The target is a YdhG-like domain-containing protein from unclassified Ignavibacteriota, possibly a single domain of it: MAVKYQFLEEYLETLPINQREIVEELDRYVLNSSDKISFKFSYGLPFYEYIKNVCYINCKKNGVVNLGFWNGKFLKDIPGLEFEGRVMIKAFTYRILEDINEEVLVYSLHEALRLQDEMY

The starting design is a 65-residue minibinder: RTKAEVFDYILTTLAWMARNIRIFKQIYEEEGELSDETIDGFVSSQNRLGDKLARLIEEYKHAPN

Here is the predicted structure of the unmutated complex.
Amino acid sequence: MAVKYQFLEEYLETLPINQREIVEELDRYVLNSSDKISFKFSYGLPFYEYIKNVCYINCKKNGVVNLGFWNGKFLKDIPGLEFEGRVMIKAFTYRILEDINEEVLVYSLHEALRLQDEMY
Amino acid sequence: RTKAEVFDYILTTLAWMARNIRIFKQIYEEEGELSDETIDGFVSSQNRLGDKLARLIEEYKHAPN
């Protein structure tokens, strides 16, 4: 039977070490972007909510970690943030910790939060 | 890593432990009870974070300014 995790640390234990390190750093950046972000699991994946869903983490079997932005369509001209066949969601793609571009990621997070403040 | 850098990871680890406390409380408030699975998950998560915190404190003691 599938067991749904409630704490990030439980989910991290299921991951290869390289993906675990990436997820930990992404989680750190997301939570540092605002004290008002809440964490939850949806579809067995870490989700982050401000007023509405902001982003989620998806660890793929091929070693890729995606950070998907729920309303990524409205995040324009951000290097590395791609639809990849999605209509609304855009995602960053990471294979190693060094793929995390801090400046771009922090900007994207703040922009996503700003857009929610405008919309709601 | 410098003392300042290690201290930032100490604060992050503490914030993770605090988040888990909030999740634990919320589960009780919403469900009216805590299952054995939820209790075990919480305890193991806090124990892992506690171990990480202890290692970070040792690193802090020996880190350069």
């Amino acid at each position: 039977m599938a067991v749904k995790y409630q704490f990030l640390e439980e989910y991290l234990e299921t991951l290869p070490i390289n993906q675990r390190e990436i997820v930990e750093e992404l989680d750190r950046y997301v939570l540092n972007s605002s004290d008002k972000i809440s964490f939850k699991f949806s579809y067995g994946l870490p989700f982050y909510e401000y007023i509405k869903n902001v982003c989620y983490i998806n660890c793929k079997k091929n070693g890729v970690v995606n950070l998907g932005f729920w309303n990524g369509k409205f995040l324009k001209d951000i290097p590395g943030l791609e639809f990849e066949g999605r209509v609304m969601i855009k995602a960053f793609t990471y294979r190693i910790l060094e793929d995390i571009n801090e400046e771009v990621l922090v900007y994207s997070l703040h922009e996503a939060l700003r857009l929610q403040d405008e919309m709601y | 890593r410098t003392k300042a850098e290690v201290f930032d990871y100490i604060l992050t680890t503490l914030a993770w432990m605090a988040r888990n406390i909030r999740i634990f409380k919320q589960i009780y408030e919403e469900e009216g009870e805590l299952s054995d699975e939820t209790i075990d998950g919480f305890v193991s998560s806090q124990n892992r974070l506690g171990d990480k915190l202890a290692r970070l404190i040792e690193e802090y003691k020996h880190a350069p300014n």

The site spans a target loop bearing Gln6 and Phe7, a helical surface rich in acids (Glu9, Glu13, Glu24, Glu25, Asp27) but also carrying Arg28 and Leu31, and Phe39 on a strand. The binder meets it with two helices. All structures and binding outcomes here are computed, not measured in the lab.

## Step 1: Position 19

With Arg19 to Gln installed in helix 1, the binder is predicted to be far inferior to the starting design. Arg19 forms a salt bridge with target Asp27 and lies against target Phe39. Glutamine is shorter and neutral, so losing the charge pair is a likely cause, though the variant cannot be placed reliably. The starting design remains the current lead.

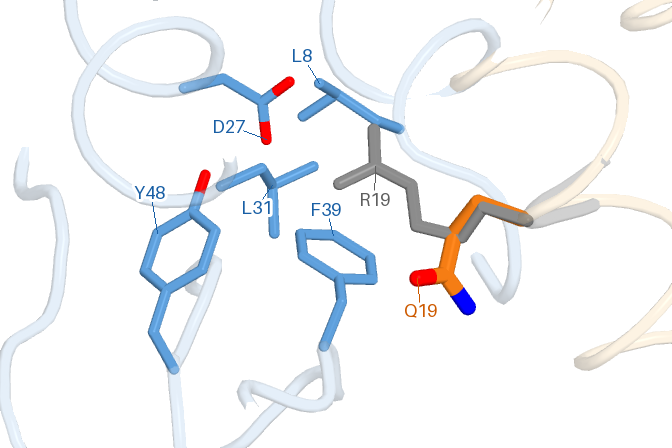
Arg19 to Gln, overlaid on the earlier pose near target Asp27 and Phe39, with the old side chain gray, the new one orange and target residues blue. Only one of the repeated predictions is pictured each time, with dashes for its possible hydrogen bonds; the discussion ignores those that don't recur across predictions.

## Step 2: Position 20

Predicted affinity after Asn20 to Val stands far below that of the current lead. In helix 1, Asn20 rests on target Phe7 and hydrogen-bonds to target Glu9. The variant's pose is uncertain, but valine's side chain cannot donate that bond, which may explain the loss. The change is dropped.

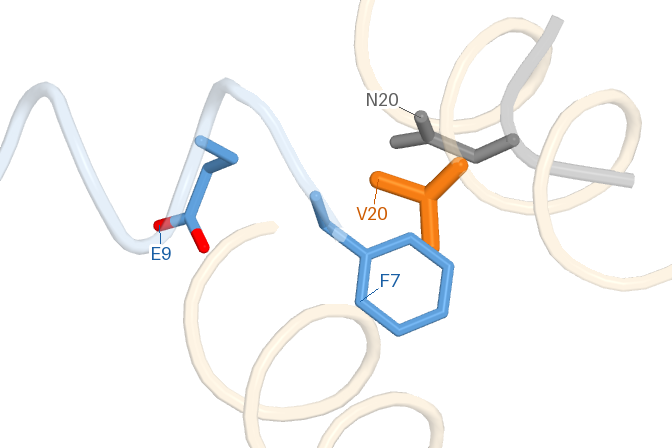
Asn20 to Val, with target Phe7 and Glu9.

## Step 3: Positions 27 and 49

The computed outcome of Ile27 to Val with Leu49 to Ser is no real change in binding. Ile27 in helix 1 packs against target Gln6, and Leu49 in helix 2 against target Glu9. Their smaller replacements only graze those partners, suggesting that neither contact contributes much. Neither change is kept.

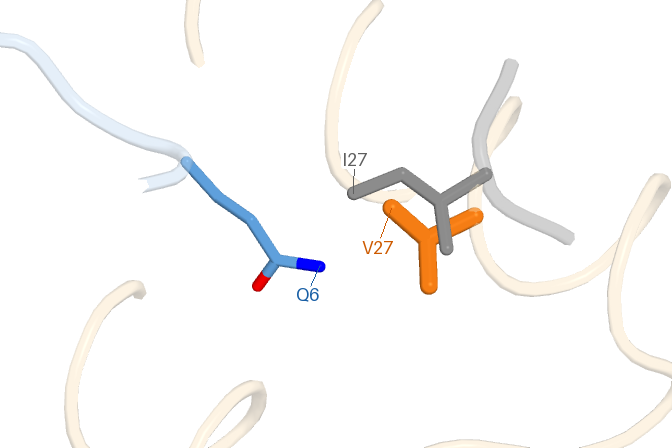
Ile27 to Val, beside target Gln6.

## Step 4: Position 49

With Leu49 to Tyr installed, the binder is expected to be inferior. Leucine's contact with target Glu9 gives way to an uncertain pose. Since serine is tolerated in step 3, the ring's bulk is a likelier problem than the loss of leucine. Leu49 stays.

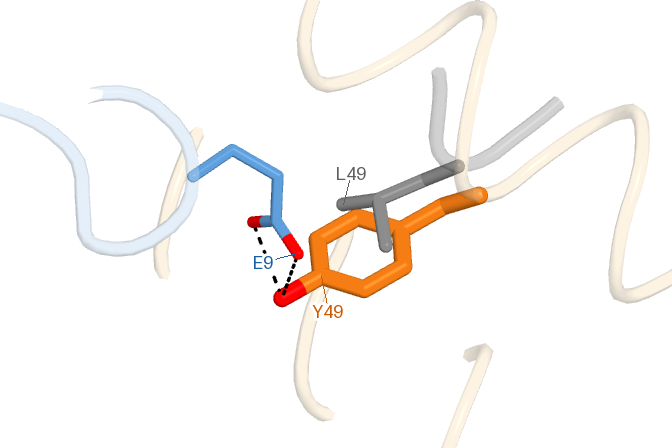
Leu49 to Tyr, beside target Glu9.

## Step 5: Positions 23 and 48

Modelled affinity after Ile23 to Val and Arg48 to Met stands below that of the current lead. Ile23 in helix 1 lies on target Phe7, while Arg48 in helix 2 forms a salt bridge with target Glu13. One change trims a hydrophobic side chain and the other removes a charge. No dependable pose emerges, either could be responsible, and both are discarded.

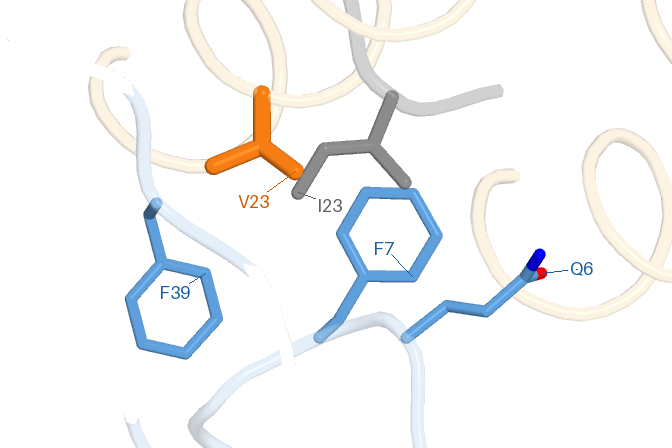
Ile23 to Val, with target Gln6, Phe7 and Phe39.

## Step 6: Positions 27 and 42

The predicted outcome of Ile27 to Tyr with Phe42 to Thr is a loss of binding. Ile27 meets target Gln6, and Phe42 in helix 2 meets target Phe7. Tyrosine may crowd the loop, or threonine may cover Phe7 poorly, but the variant's placement is too doubtful to tell. The current lead stands.

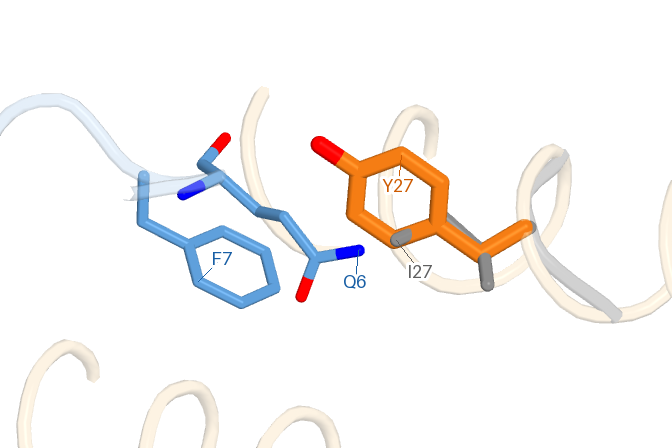
Ile27 to Tyr, superimposed on the earlier pose near target Gln6 and Phe7.

## Step 7: Positions 16 and 17

With Trp16 to Gln and Met17 to Ile installed in helix 1, the binder is predicted to be far superior. Trp16 packs against target Glu24 and hydrogen-bonds to target Asp27. Gln16 keeps the bond and leans on target Leu31 instead, so a slimmer polar side chain may suit this acidic patch. Neither residue at 17 touches the target steadily, but an effect through the binder's fold is possible, so the credit belongs to the pair. This becomes the current lead.

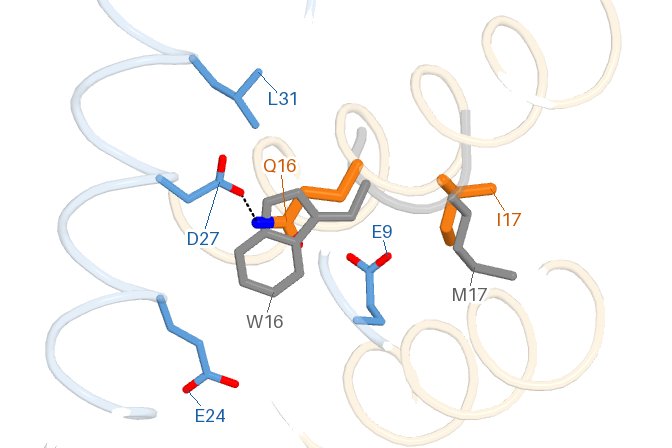
Trp16 to Gln and Met17 to Ile, with target Glu9, Glu24, Asp27 and Leu31.

## Step 8: Position 48

Computed affinity after Arg48 to Tyr stands far below that of the current lead. Arginine's salt bridge with target Glu13 is unavailable to tyrosine, and the variant finds no convincing pose. In these surroundings, the ring apparently fails to make up for it. The change is set aside.

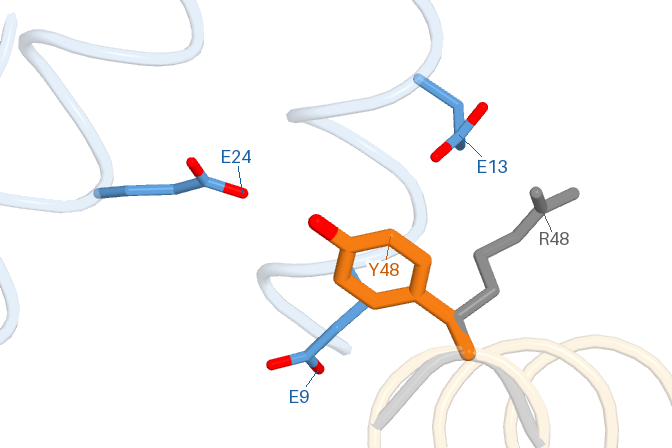
Arg48 to Tyr, laid onto the earlier pose near target Glu9, Glu13 and Glu24.

## Step 9: Position 45

The expected outcome of Ser45 to Ala is a gain in binding. Both residues sit in helix 2 against target Phe7 and Glu9, and binder Tyr9 actually loses its packing on target Glu25, so the contacts do not explain the gain. Alanine favors helices, and its methyl group may suit a snug spot beside an aromatic ring. Ala45 joins the current lead.

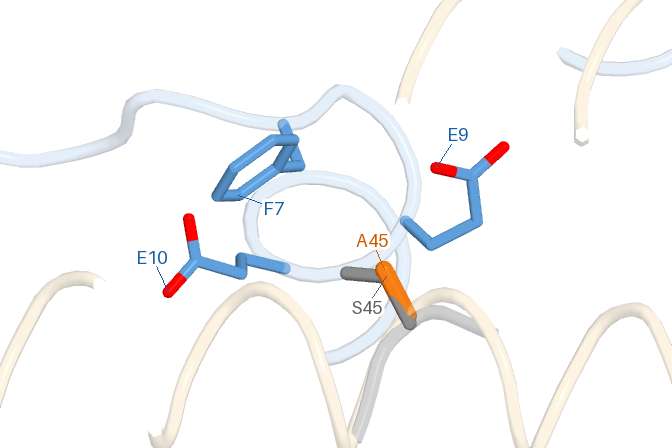
Ser45 to Ala, with target Phe7, Glu9 and Glu10.

## Step 10: Position 19

With Arg19 to Ser installed, the binder is modelled as far inferior. In the current lead, Arg19 pairs with target Asp27 and stretches along target Leu31 and Phe39. Serine has neither the charge nor the reach, which probably explains why no reliable pose appears. Arg19 is retained.

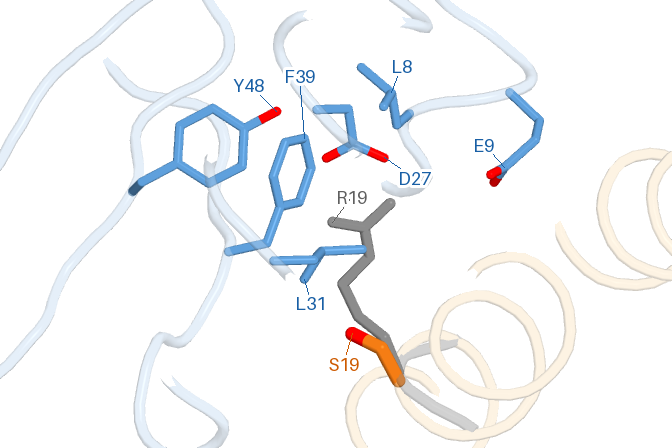
Arg19 to Ser, overlaid on the earlier pose near target Asp27, Leu31 and Phe39.

## Step 11: Position 41

Predicted affinity after Gly41 to Ala stands about level with that of the current lead. Glycine, in helix 2, only brushes target Phe7 and Glu10, whereas alanine packs against both. Binder Tyr9 regains its packing on target Glu25, but binder Thr38 loses its own on target Gln6. These shifts may cancel, and Gly41 stays.

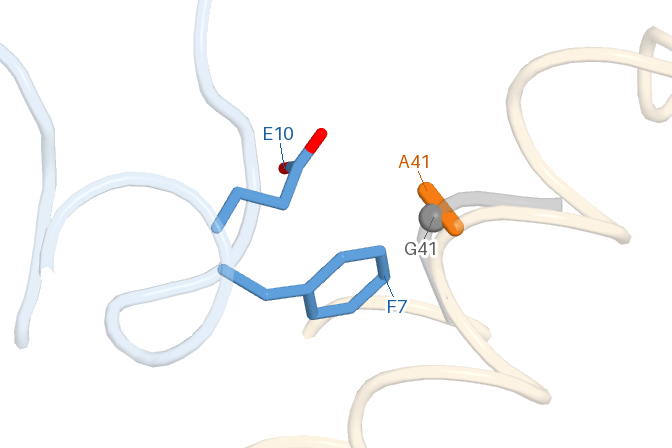
Gly41 to Ala, with target Phe7 and Glu10.

## Step 12: Positions 42 and 48

The computed outcome of Phe42 to Val with Arg48 to Glu is a large loss of binding. Valine removes the ring that meets target Phe7, and glutamate puts a negative charge where arginine pairs with target Glu13. Poorer packing and repulsion are both plausible, but the pose is unresolved and the effects cannot be separated. Both changes are dropped.

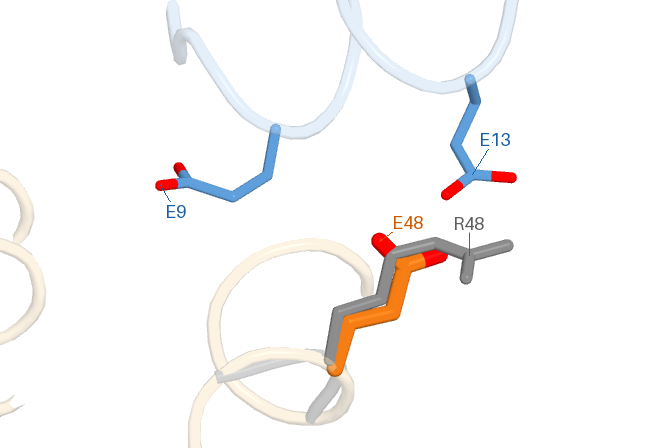
Arg48 to Glu, superimposed on the earlier pose near target Glu9 and Glu13.

## Step 13: Position 20

With Asn20 to Leu installed, the binder is expected to be far inferior. Leucine still touches target Phe7 but loses the hydrogen bond to target Glu9. Binder Gln16 and Thr38 also stop packing on target Leu31 and Gln6, respectively. As with valine, a nonpolar group seems unable to replace the amide, so Asn20 remains.

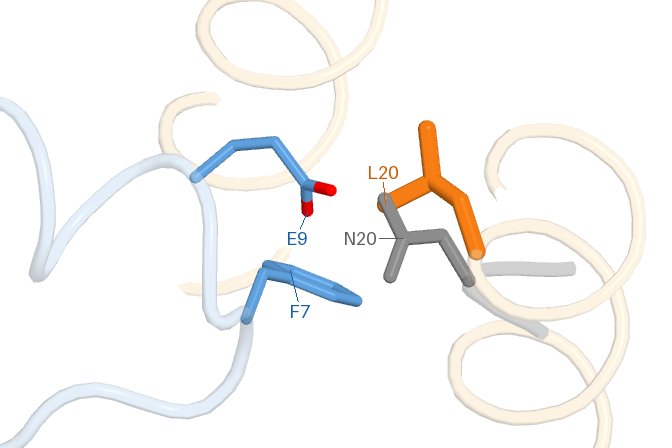
Asn20 to Leu, with target Phe7 and Glu9.

## Step 14: Positions 19 and 41

Modelled affinity after Arg19 to Gln and Gly41 to Arg stands far below that of the current lead. Gln19 touches target Ser38 and Phe39, but the Asp27 salt bridge and Leu31 contact are gone. Arg41 goes well beyond glycine, forming a salt bridge with target Glu10 and hydrogen bonds to target Gln6 and the backbone of Val3 and Lys4. Binder Asp8 also pairs with target Arg28. Given step 1, losing Arg19 plausibly outweighs these additions, though Arg41 is untested alone. Neither change is kept.

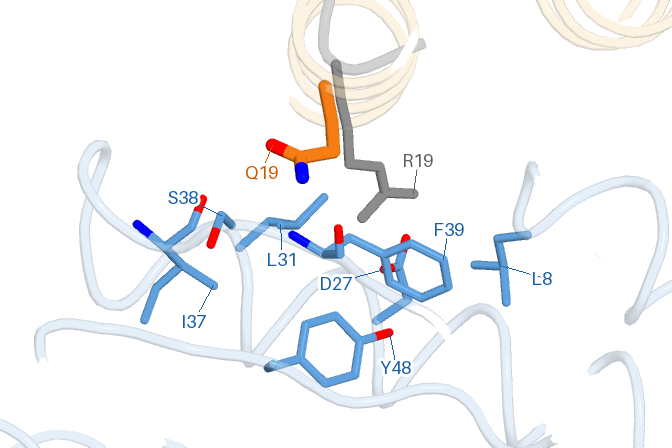
Arg19 to Gln, with target Asp27, Leu31, Ser38 and Phe39.

## Step 15: Positions 9 and 12

The predicted outcome of Tyr9 to His with Thr12 to Glu is a large loss of binding. Both helix 1 residues lie against target Arg28, and Tyr9 hydrogen-bonds to it and to target Glu25. Histidine may fall short of these partners, and glutamate may be repelled by nearby acids. With no trustworthy pose, the cause stays open and the current lead is unchanged.

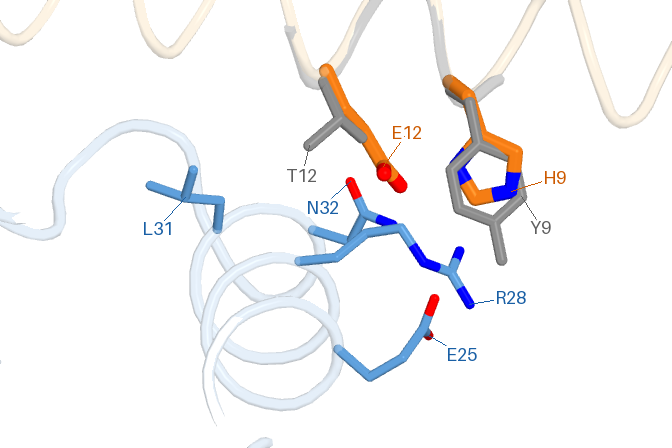
Tyr9 to His and Thr12 to Glu, laid onto the earlier pose near target Glu25, Arg28, Leu31 and Asn32.

## Step 16: Position 45

With Ala45 to Asn installed, the binder is predicted to be far inferior. Alanine fits against target Phe7 and Glu9, whereas the asparagine variant cannot be positioned with confidence. The order of alanine, then serine, then asparagine suggests a tight space that prefers a small, nonpolar helix former. Ala45 stays.

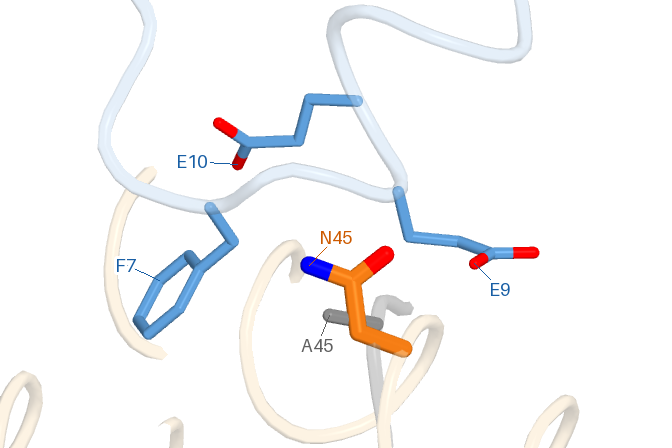
Ala45 to Asn, with target Phe7, Glu9 and Glu10.

## Step 17: Position 49

Computed affinity after Leu49 to Tyr, now in the newer background, stands far below that of the current lead. Tyrosine keeps leucine's packing on target Glu9 and adds a hydrogen bond to it, while binder Thr12 gains one to target Asn32. However, binder Ala45 loses contact with target Phe7. The ring may nudge helix 2 out of place, although the contacts explain so large a drop only weakly. Leu49 is retained.

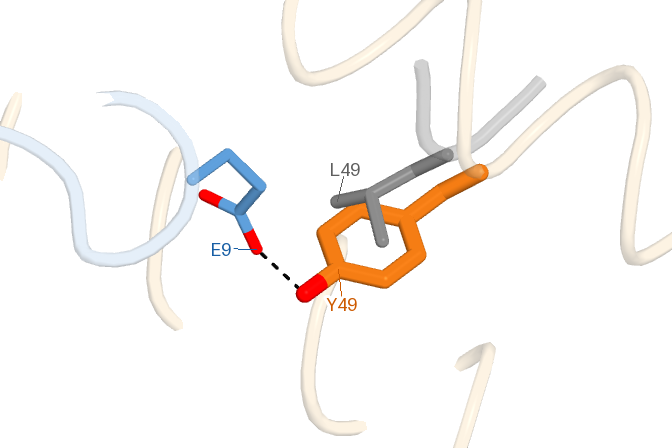
Leu49 to Tyr, next to target Glu9.

## Step 18: Positions 37 and 48

The expected outcome of Glu37 to Lys with Arg48 to Tyr, both in helix 2, is a gain in binding. Glu37 has no lasting target contact, whereas Lys37 hydrogen-bonds to the backbone of target Lys4. Tyr48 gives up the salt bridge with target Glu13 but spreads across target Glu9, Leu12 and Glu13 and hydrogen-bonds to target Glu24. Binder Ser44 now bonds to Glu13, and binder Tyr9 again packs on Glu25.

Compare step 8, where the same tyrosine fares badly. Lys37, which restores positive charge facing an acidic site, or Ala45, acquired since, may make the difference. Both changes are kept.

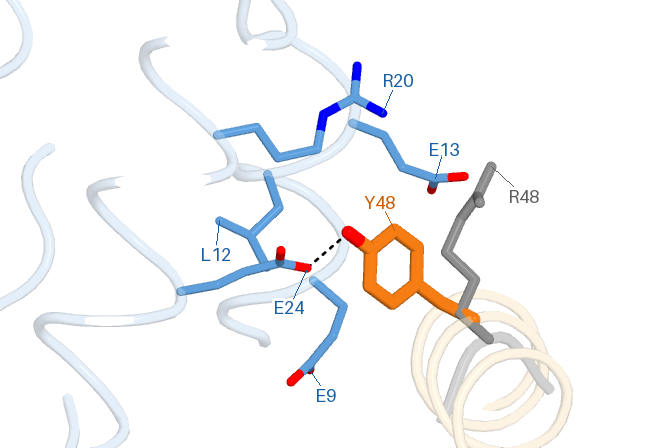
Arg48 to Tyr, with target Glu9, Leu12, Glu13, Arg20 and Glu24.

## What the target wants

The best design overall carries Gln16, Ile17, Lys37, Ala45 and Tyr48: RTKAEVFDYILTTLAQIARNIRIFKQIYEEEGELSDKTIDGFVSAQNYLGDKLARLIEEYKHAPN

It is predicted to bind far better than the start, with a confidently modelled interface.

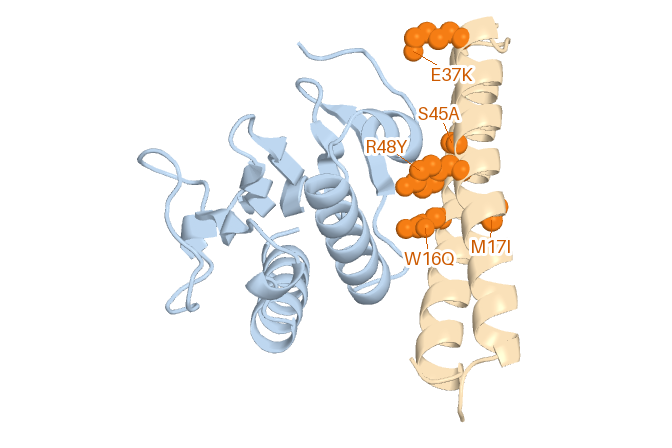
The final complex, with the target pale blue, the binder pale orange and side chains that differ from the start as orange spheres.

On binder helix 1, the predictions favor a long, positive side chain at 19 for target Asp27 and Phe39, and a small amide at 20 for target Glu9. They prefer Gln16 with Ile17, and support keeping Tyr9 and Thr12 against target Arg28. Around target Phe7, they favor alanine at 45 and keeping Ile23 and Phe42, though those two are changed only in pairs. At 48, they favor tyrosine in the company of Lys37 and Ala45, and otherwise arginine.

Positions 27 and 49 appear to tolerate smaller residues, and 41 accepts alanine. The predictions argue against shorter neutral residues at 19, hydrophobic ones at 20, asparagine at 45 and tyrosine at 49, even when a change brings new contacts.